Biochemist: The target is a DinB-like domain-containing protein from Bacillaceae.

Target sequence: MALSHLQEIRSELFDTIEGLSDQQLNEIPAFGGWSIAQVLFHVHQVEMYFITLAQQALEGASEAVKDIDLSKVPDRTVKAKSPIDPPTEPKSREELVSRLNHSRGKVIAFLNGTDPAVLSEKSAKHPVFGRLNLKQTIEFIGGHEKRHIGQIEEIRKNLIAI

Starting minibinder: QDDDDDDDELNVQVQAFMFVDMAEIGLPIIRDSGNPEALEDFEEFMENVKEVARRFKSPEDLIRFLQEAMDEMSEFMEDFVLKKR

Folding the sequences together gives this model.
């Protein structure tokens, strides 16, 4: 996934929260589930998780794997129930934006600092796909973020802003 | 120092959200594999994780359980969906 595409996805993510107060970000939607703030924090956490695995894989042996179809990663038509209740601790917009900028900064630095050939030659573990080459590990980060943009848009439509 | 690593080591909610999120990504892959028995087994696995998670007394034990459940999901995906056909 090209760096410009990741930046477009992050811009889209920030557009989804434009004009929302901290109270609205932390509101549990009437239909239940997670607040926008909890989804944003989760996006940051998954980005940190996979960029850390990608960085570690640079120091490991080459283990090339063939590409896998990641086109359905953004698709949220199938949902699963959480084994626990949602968290209640609120987070400010400032904290969430700072965390998202931090984790994206690591991805940008990784892409700028790594030979594209190495991205295809090395791989990292993935809980769903087994192993992804590092190019597709970064592609998953973007697709996963896009998945949750759709979730946030759904939540936002159920916040009555006036 | 605005690093969130200390909070995440003991945060049950982060582990649960990660588990659910990966399961939601895996479910359509299993469904589309054309193996309805695998889909039923995975749904039963998910229900079992939910039932067992309610029984833990400490957050540390629940975090460990959820990490083990993630490993079991990875084995399921590898054995039933990613290695066949």
């Amino acid at each position: 996934m090209a760096l410009s595409h990741l930046q477009e996805i992050r811009s889209e993510l920030f557009d989804t929260i434009e004009g929302l107060s901290d109270q609205q970000l932390n509101e549990i939607p009437a239909f239940g589930g997670w607040s926008i703030a909890q989804v944003l924090f989760h996006v940051h956490q998954v980005e940190m998780y996979f960029i850390t695995l990608a960085q570690q894989a640079l120091e490991g042996a080459s283990e090339a794997v063939k590409d896998i179809d990641l086109s359905k990663v953004p698709d949220r038509t199938v949902k699963a129930k959480s084994p626990i209740d949602p968290p209640t601790e609120p987070k400010s917009r400032e904290e969430l934006v700072s965390r998202l900028n931090h984790s994206r900064g690591k991805v940008i630095a990784f892409l700028n600092g790594t030979d594209p050939a190495v991205l295809s030659e090395k791989s990292a573990k993935h809980p769903v796909f087994g192993r992804l080459n590092l190019k597709q590990t970064i592609e998953f980060i973007g697709g996963h973020e896009k998945r949750h943009i759709g979730q946030i848009e759904e939540i936002r439509k159920n916040l009555i802003a006036i | 120092q605005d690093d969130d690593d200390d909070d995440d080591e003991l945060n049950v909610q982060v582990q649960a959200f990660m588990f659910v999120d990966m399961a939601e990504i895996g479910l359509p892959i299993i469904r589309d594999s054309g193996n309805p028995e695998a889909l039923e087994d995975f749904e039963e696995f998910m229900e079992n994780v939910k039932e067992v998670a309610r029984r833990f007394k400490s957050p540390e034990d629940l975090i460990r359980f959820l990490q083990e459940a993630m490993d079991e999901m990875s084995e399921f995906m590898e054995d039933f969906v990613l290695k066949k056909r």

Structural biologist: Every structure and outcome here is a computed prediction, not a laboratory measurement.

Biochemist: Is D8->R + E24->K in the binder a favourable change?

Structural biologist: No, it is predicted to be unfavourable. Binder E24, on helix 2, forms a salt bridge with target R147. Lysine keeps the hydrogen bond to the target's A80 backbone but loses that bridge. Position 8, on helix 1, makes no lasting contact either way, so the charge reversal at 24 is the likelier cause. The starting design remains the parent, on which the next variant is built.

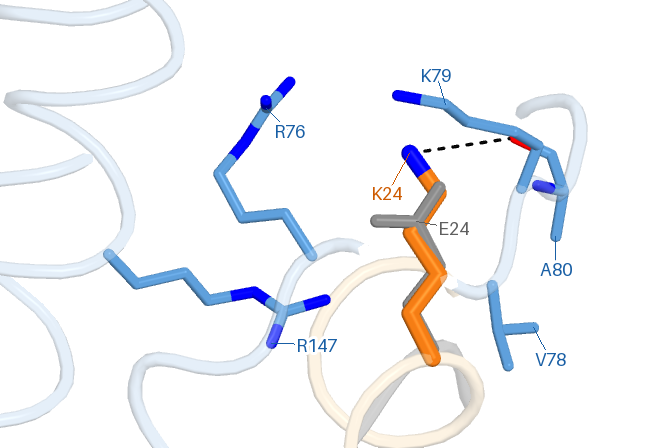
E24->K near target R76, K79, A80 and R147, with the old side chain gray, the new one orange and target residues blue. Throughout, dashed lines are the polar contacts of just the one model drawn; a bond that most other predictions lack is treated as absent in the text.

Biochemist: Is Q13->Y + L66->V worth synthesizing for tighter binding?

Structural biologist: No, it is expected to bind worse. Tyrosine on helix 2 touches target P87 just as glutamine does, while the shorter valine on helix 4 no longer reaches target P83. That lost nonpolar contact may matter, though the replacements aren't tested separately.

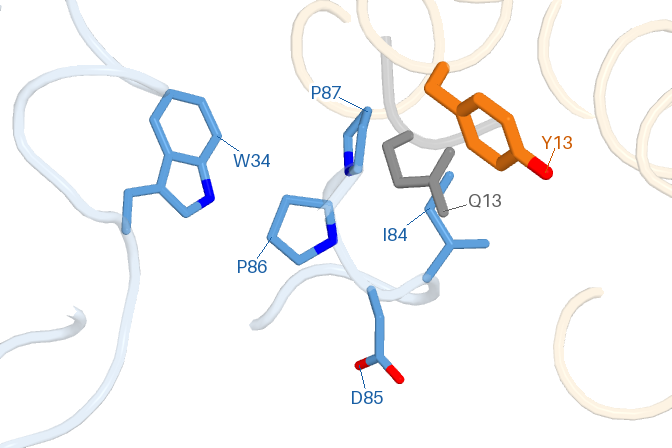
Q13->Y near target W34, P86 and P87.

Biochemist: Is F17->M + E24->L + I25->V + L66->E an upgrade?

Structural biologist: No, a large predicted downgrade, with no reliable placement on the target. In the parent, binder F17 rests against target W34 and H42, binder E24 pairs with target R147, binder I25 meets target V128 and F140, and binder L66 touches target P83. Removing a salt bridge while disturbing these hydrophobic contacts is plausibly too much.

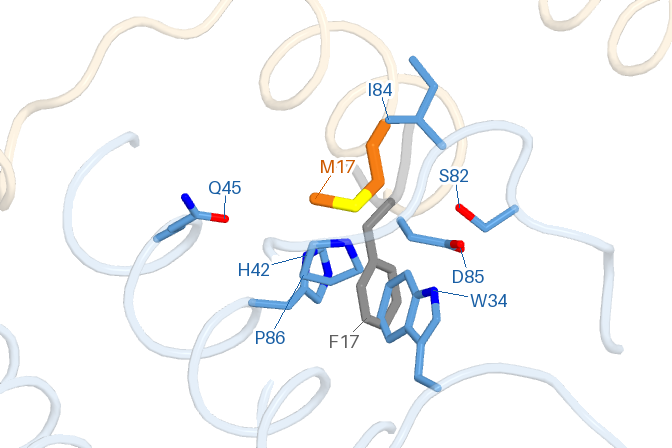
F17->M near target W34, H42 and P86.

Biochemist: Does Q13->F + P28->K favour binding?

Structural biologist: Yes, the prediction is favourable, and this becomes the parent. Phenylalanine keeps the contact with target P87 and adds target W34, Q38 and F41, a largely aromatic patch suited to a nonpolar ring. Farther along helix 2, proline touches only target V78, whereas lysine also meets target K72, forms a salt bridge with D75 and hydrogen-bonds to T77. Either replacement could supply the gain.

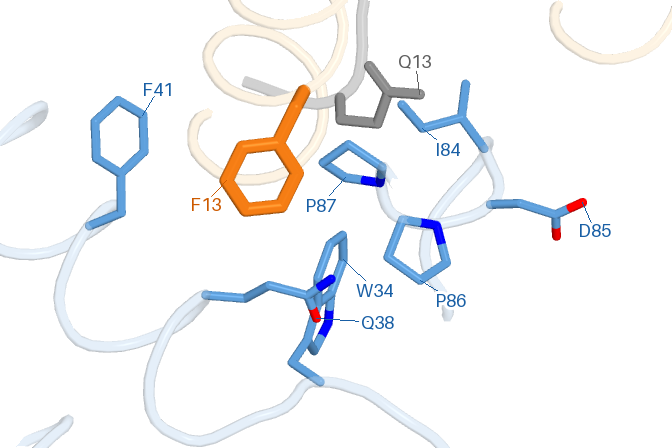
Q13->F near target W34, Q38, F41 and P87.

Biochemist: Would E9->R + A16->M + K50->F + M77->Y be worth making?

Structural biologist: Likely yes: predicted binding improves, and all four carry forward. On helix 3, phenylalanine settles against target A80 and P83, replacing a lysine that only grazes that loop near the like-charged target K81. On helix 4, tyrosine extends the contact with target V128 to I68 and F129. Methionine keeps alanine's partners, target P83 and I84, and binder R9 has no stable partner. Better coverage of nonpolar loop surfaces is a reasonable inference.

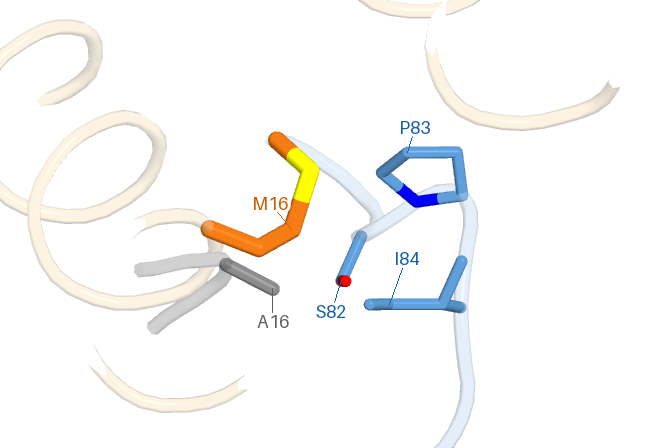
A16->M near target S82, P83 and I84.

Biochemist: Is V12->F + E24->R a step up?

Structural biologist: No, a step down in the prediction. Phenylalanine on helix 2 makes fuller contact with target I84, but arginine turns the salt bridge with target R147 into a meeting of positive charges. As with lysine, a base seems ill suited to position 24.

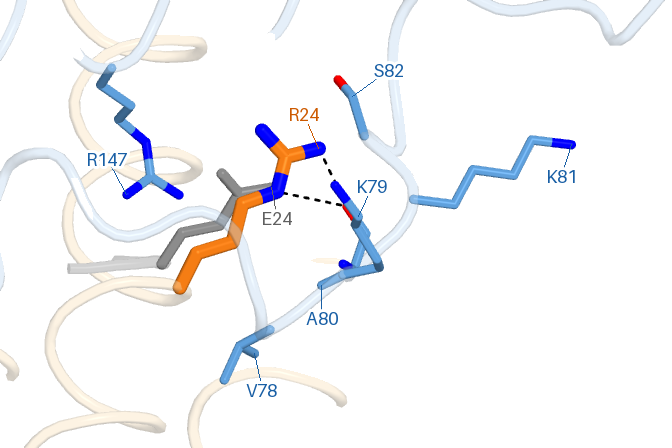
E24->R near target K79, A80 and R147.

Biochemist: Could you say whether L27->I + D71->E is favourable?

Structural biologist: It is predicted to be neutral, so the parent stays. Isoleucine on helix 2 lies against target V78 as leucine does, and glutamate on helix 4 retains aspartate's salt bridge with target K125. Both preserve the existing chemistry.

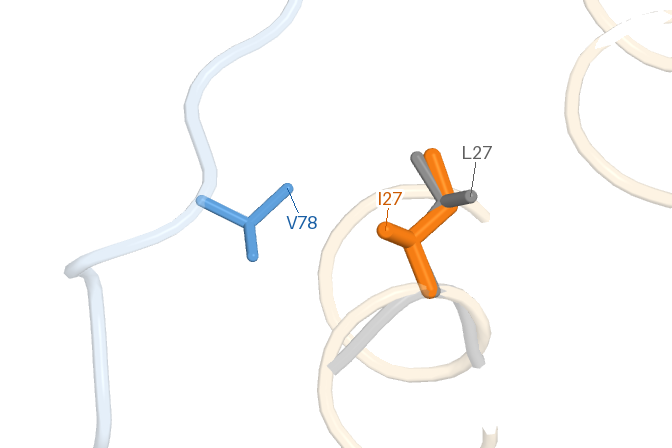
L27->I beside target V78.

Biochemist: If I want tighter binding, should I synthesize L27->F + F50->M?

Structural biologist: Probably not; computed binding looks unchanged. The larger ring at 27 still finds only target V78. Methionine at binder position 50 gives up target A80 but holds P83, suggesting that another sizeable nonpolar side chain can serve there.

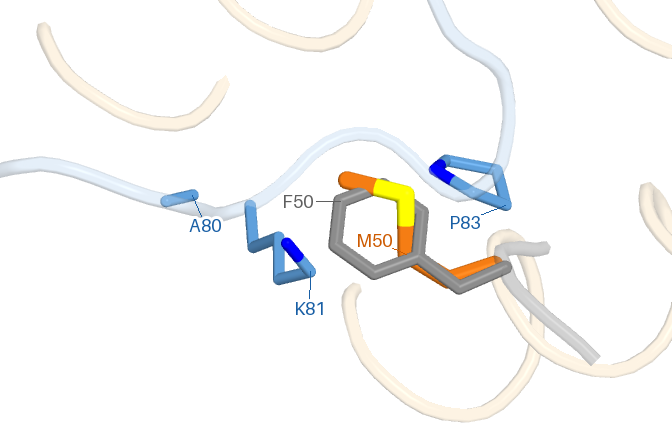
Binder F50->M near target A80, K81 and P83.

Biochemist: Would E24->K + R31->H + D32->A + Y77->R be an upgrade?

Structural biologist: No, it is modelled as a severe downgrade, without a dependable bound structure. The replacements remove the acids that pair binder E24 with target R147 and binder D32 with target K72. They also put a charge where binder Y77 covers hydrophobic target I68, V128 and F129. Binder R31 only brushes target V78, so it may matter less.

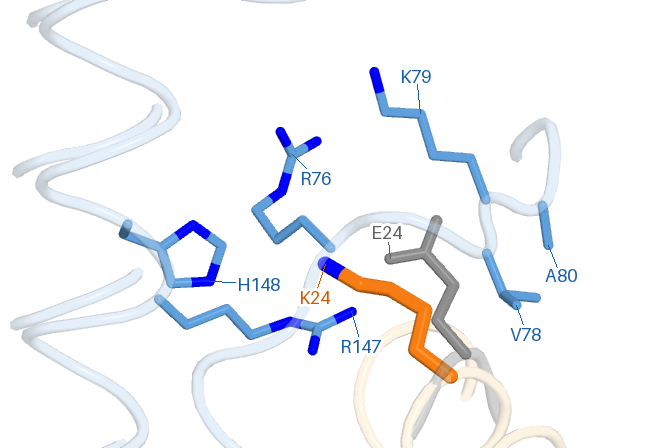
E24->K laid onto the parent's pose, near target R76, A80 and R147.

Biochemist: Is L10->Q + D21->Q favourable for binding?

Structural biologist: No, the prediction is strongly unfavourable, and no trustworthy pose emerges. Binder L10, on helix 1, touches target F41 in the parent. Binder D21, on helix 2, hydrogen-bonds to target H42, H144 and H148 and pairs with R147. A neutral amide may be a poor substitute for a carboxylate in that cluster.

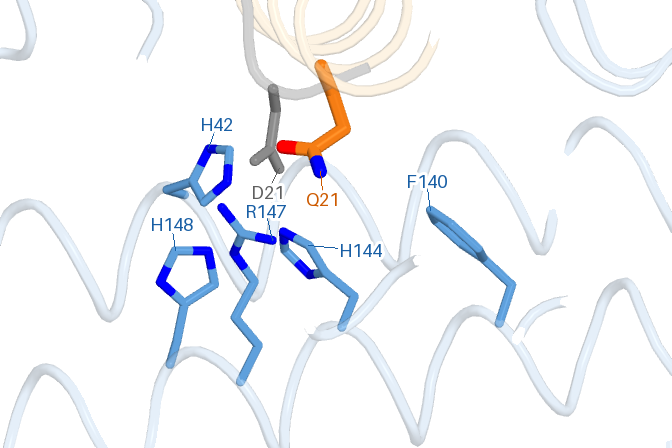
D21->Q near target H42, H144, R147 and H148.

Biochemist: Does L10->G + F17->L merit synthesis as a tighter binder?

Structural biologist: Probably not; binding is expected to stay about the same. Leucine maintains the packing against target W34 and H42, so position 17 apparently needn't be aromatic. Glycine gives up target F41 at no evident cost, which points to D21->Q as the main problem in the previous variant.

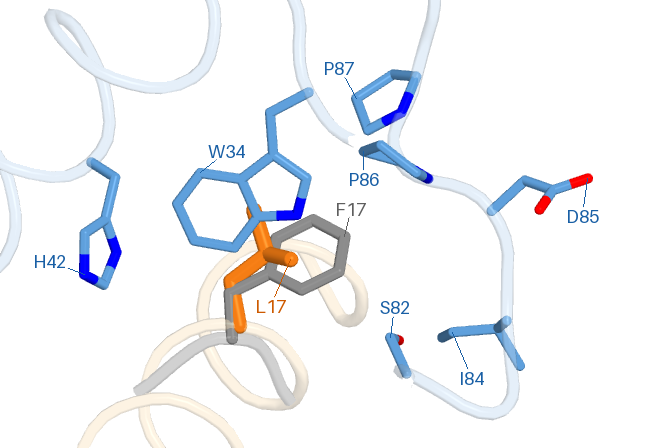
F17->L near target W34, H42 and I84.

Biochemist: Is D21->E + K28->N an upgrade?

Structural biologist: More of a predicted sidegrade. Glutamate keeps the bonds to the target's histidines and R147, suggesting that charge matters more than length here. Asparagine trades lysine's salt bridge with target D75 for a hydrogen bond and still touches target V78. Neither is carried forward.

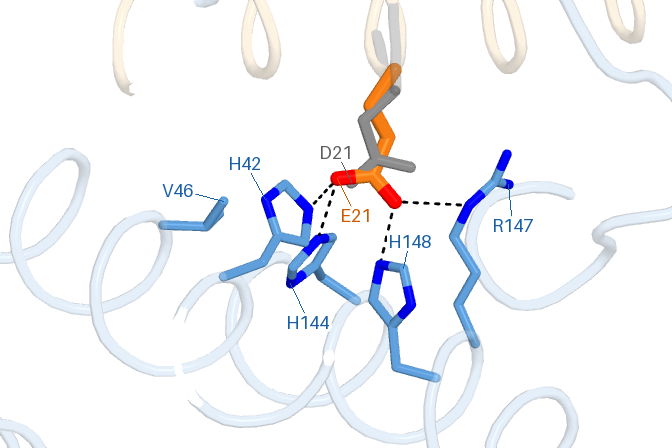
D21->E near target H42, H144, R147 and H148.

Biochemist: Is M16->R + F17->G + V20->I + M22->S a favourable set?

Structural biologist: No, it is computed to be unfavourable. All four sit on helix 2. Arginine gains a hydrogen bond to the target's I84 backbone but leaves P83, glycine scarcely reaches target W34 and H42, and isoleucine loses target A80. Serine retains target P127 but not F50, V128 or F140. The combined loss of packing probably explains the result.

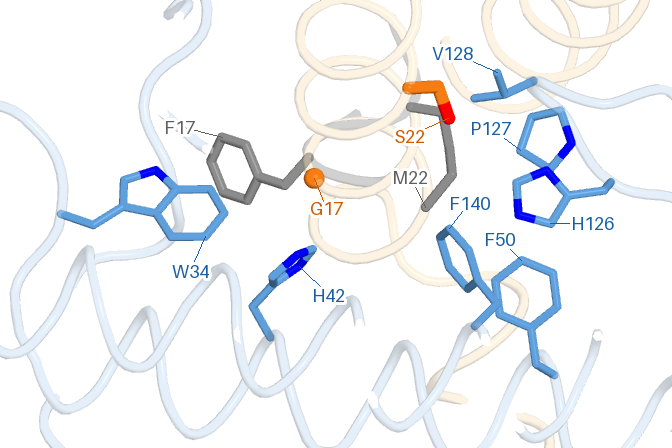
M22->S + F17->G near target W34, H42, P127 and F140.

Biochemist: Is the D21->L + E24->M + S74->L + Y77->W variant worth synthesizing?

Structural biologist: No, it is predicted to bind far worse, and its placement is uncertain. Nonpolar side chains cannot reproduce the acids' bonds to the target's histidines and R147, which is the likeliest explanation. Added bulk on helix 4 might also disturb the contacts of binder S74 with target P127 and binder Y77 with target F129.

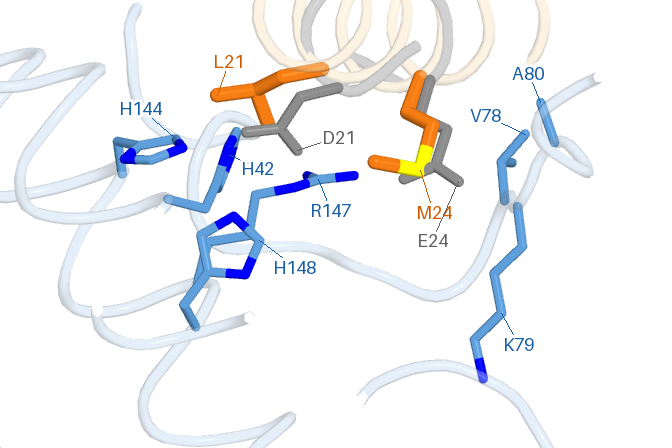
D21->L + E24->M laid onto the parent's pose, near target H42, H144, R147 and H148.

Biochemist: Does I25->Q + E78->Q improve on the parent?

Structural biologist: No, the prediction is a sideways move. Glutamine at 25 keeps target V73 but loses V128, F140 and R147. On helix 4, glutamine at 78 leaves target G130 and only skims V128 and F129. The contacts don't explain why these losses cost so little.

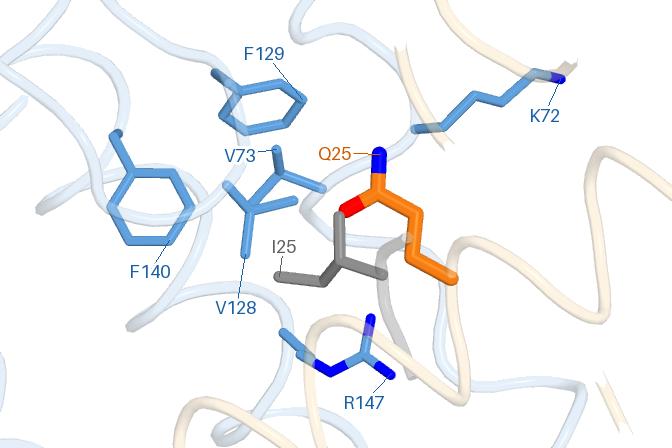
I25->Q near target V73, V128, F140 and R147.

Biochemist: Would I29->D + F50->M + A53->G + R54->M favour binding?

Structural biologist: No, modelled binding weakens. Aspartate on helix 2 largely loses isoleucine's packing against target K72 and F129. On helix 3, glycine loses target P83 and may loosen the helix, while both methionines still touch that proline, the one at 54 adding target I84. Since F50->M is tolerated in an earlier variant, suspicion falls more on positions 29 and 53.

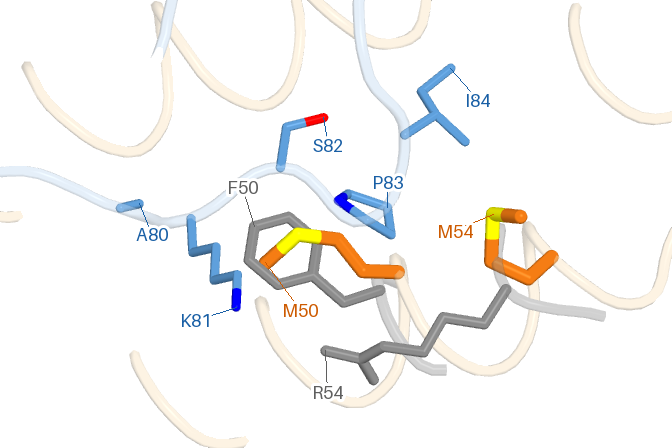
Binder F50->M + R54->M near target A80, P83 and I84.

Biochemist: Is M22->S + G26->V worth making for tighter binding?

Structural biologist: Yes, likely worth it: it is predicted to bind better and becomes the parent. On helix 2, glycine hardly reaches target V128, whereas valine rests against target F129. Serine gives up target F50, P127 and F140 but keeps V128 and adds F129. Elsewhere, binder E24 gains a salt bridge with target R76, and binder D21 loses its bridge with target R147. Shrinking one residue while enlarging its neighbour a turn away may fit this loop better, but M22->S also appears in a poorer variant, so neither earns credit alone.

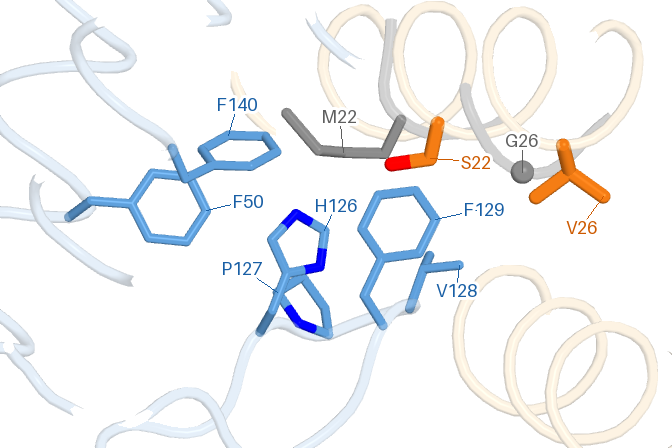
M22->S + G26->V near target P127, V128, F129 and F140.

Biochemist: Is V14->A + Q15->M + F50->L + L62->P an upgrade?

Structural biologist: No, a predicted downgrade. On helix 2, alanine still touches target Q45, and methionine loses a faint contact with target Y49. Leucine keeps target P83 while exchanging A80 for K81. Position 62 only grazes target I84 either way. These contacts offer no clear cause, though proline may distort helix 4.

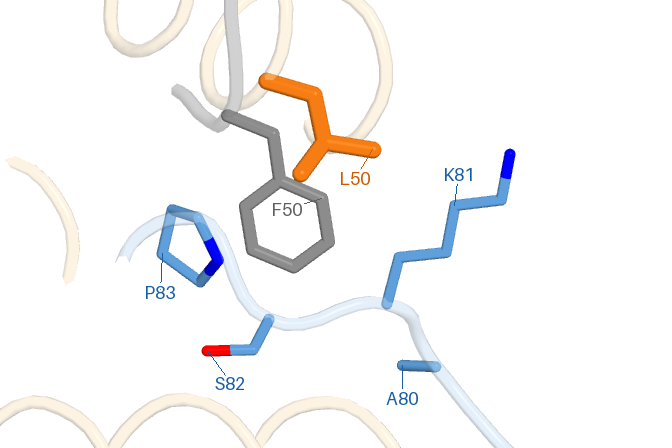
Binder F50->L near target A80, K81 and P83.

Biochemist: Which design comes out best overall?

Structural biologist: The one carrying E9->R + Q13->F + A16->M + M22->S + G26->V + P28->K + K50->F + M77->Y. It is predicted to be far better than the start, with a confidently modelled interface.

Final sequence: QDDDDDDDRLNVFVQMFMFVDSAEIVLKIIRDSGNPEALEDFEEFMENVFEVARRFKSPEDLIRFLQEAMDEMSEFYEDFVLKKR

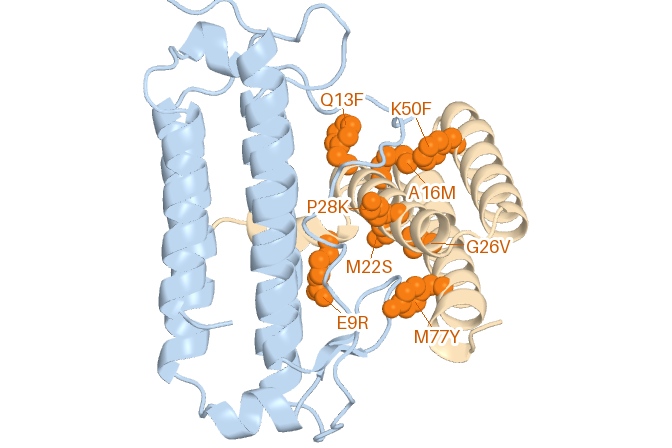
The final complex, with the target pale blue, the binder pale orange and side chains that differ from the start as orange spheres.

Biochemist: What does this target want from a binder?

Structural biologist: The predictions favour an interface carried by helix 2, with two acids at its centre. Binder position 21 takes aspartate or glutamate to bond with target H42, H144 and H148. Position 24 takes glutamate to pair with target R76 and R147.

Around them, the favoured side chains are mostly nonpolar. Phenylalanine at 13 meets target I84, P86 and P87 in the final design, and phenylalanine or leucine at 17 meets target W34. Methionine at 16 and phenylalanine or methionine at 50 cover target P83. Binder S22 and V26 together, along with Y77, fit the target's V128 and F129 loop. At the polar edge, lysine or asparagine at 28 engages target D75, and binder D32 pairs with target K72. Binder positions 10, 25 and 27 appear more forgiving.

The predictions argue against neutralizing either central acid, placing a positive charge at 24, or stripping several hydrophobic contacts at once. Glycine at 17 or 53 and proline at 62 also look risky. Because the replacements come in groups, each single-position preference remains an inference.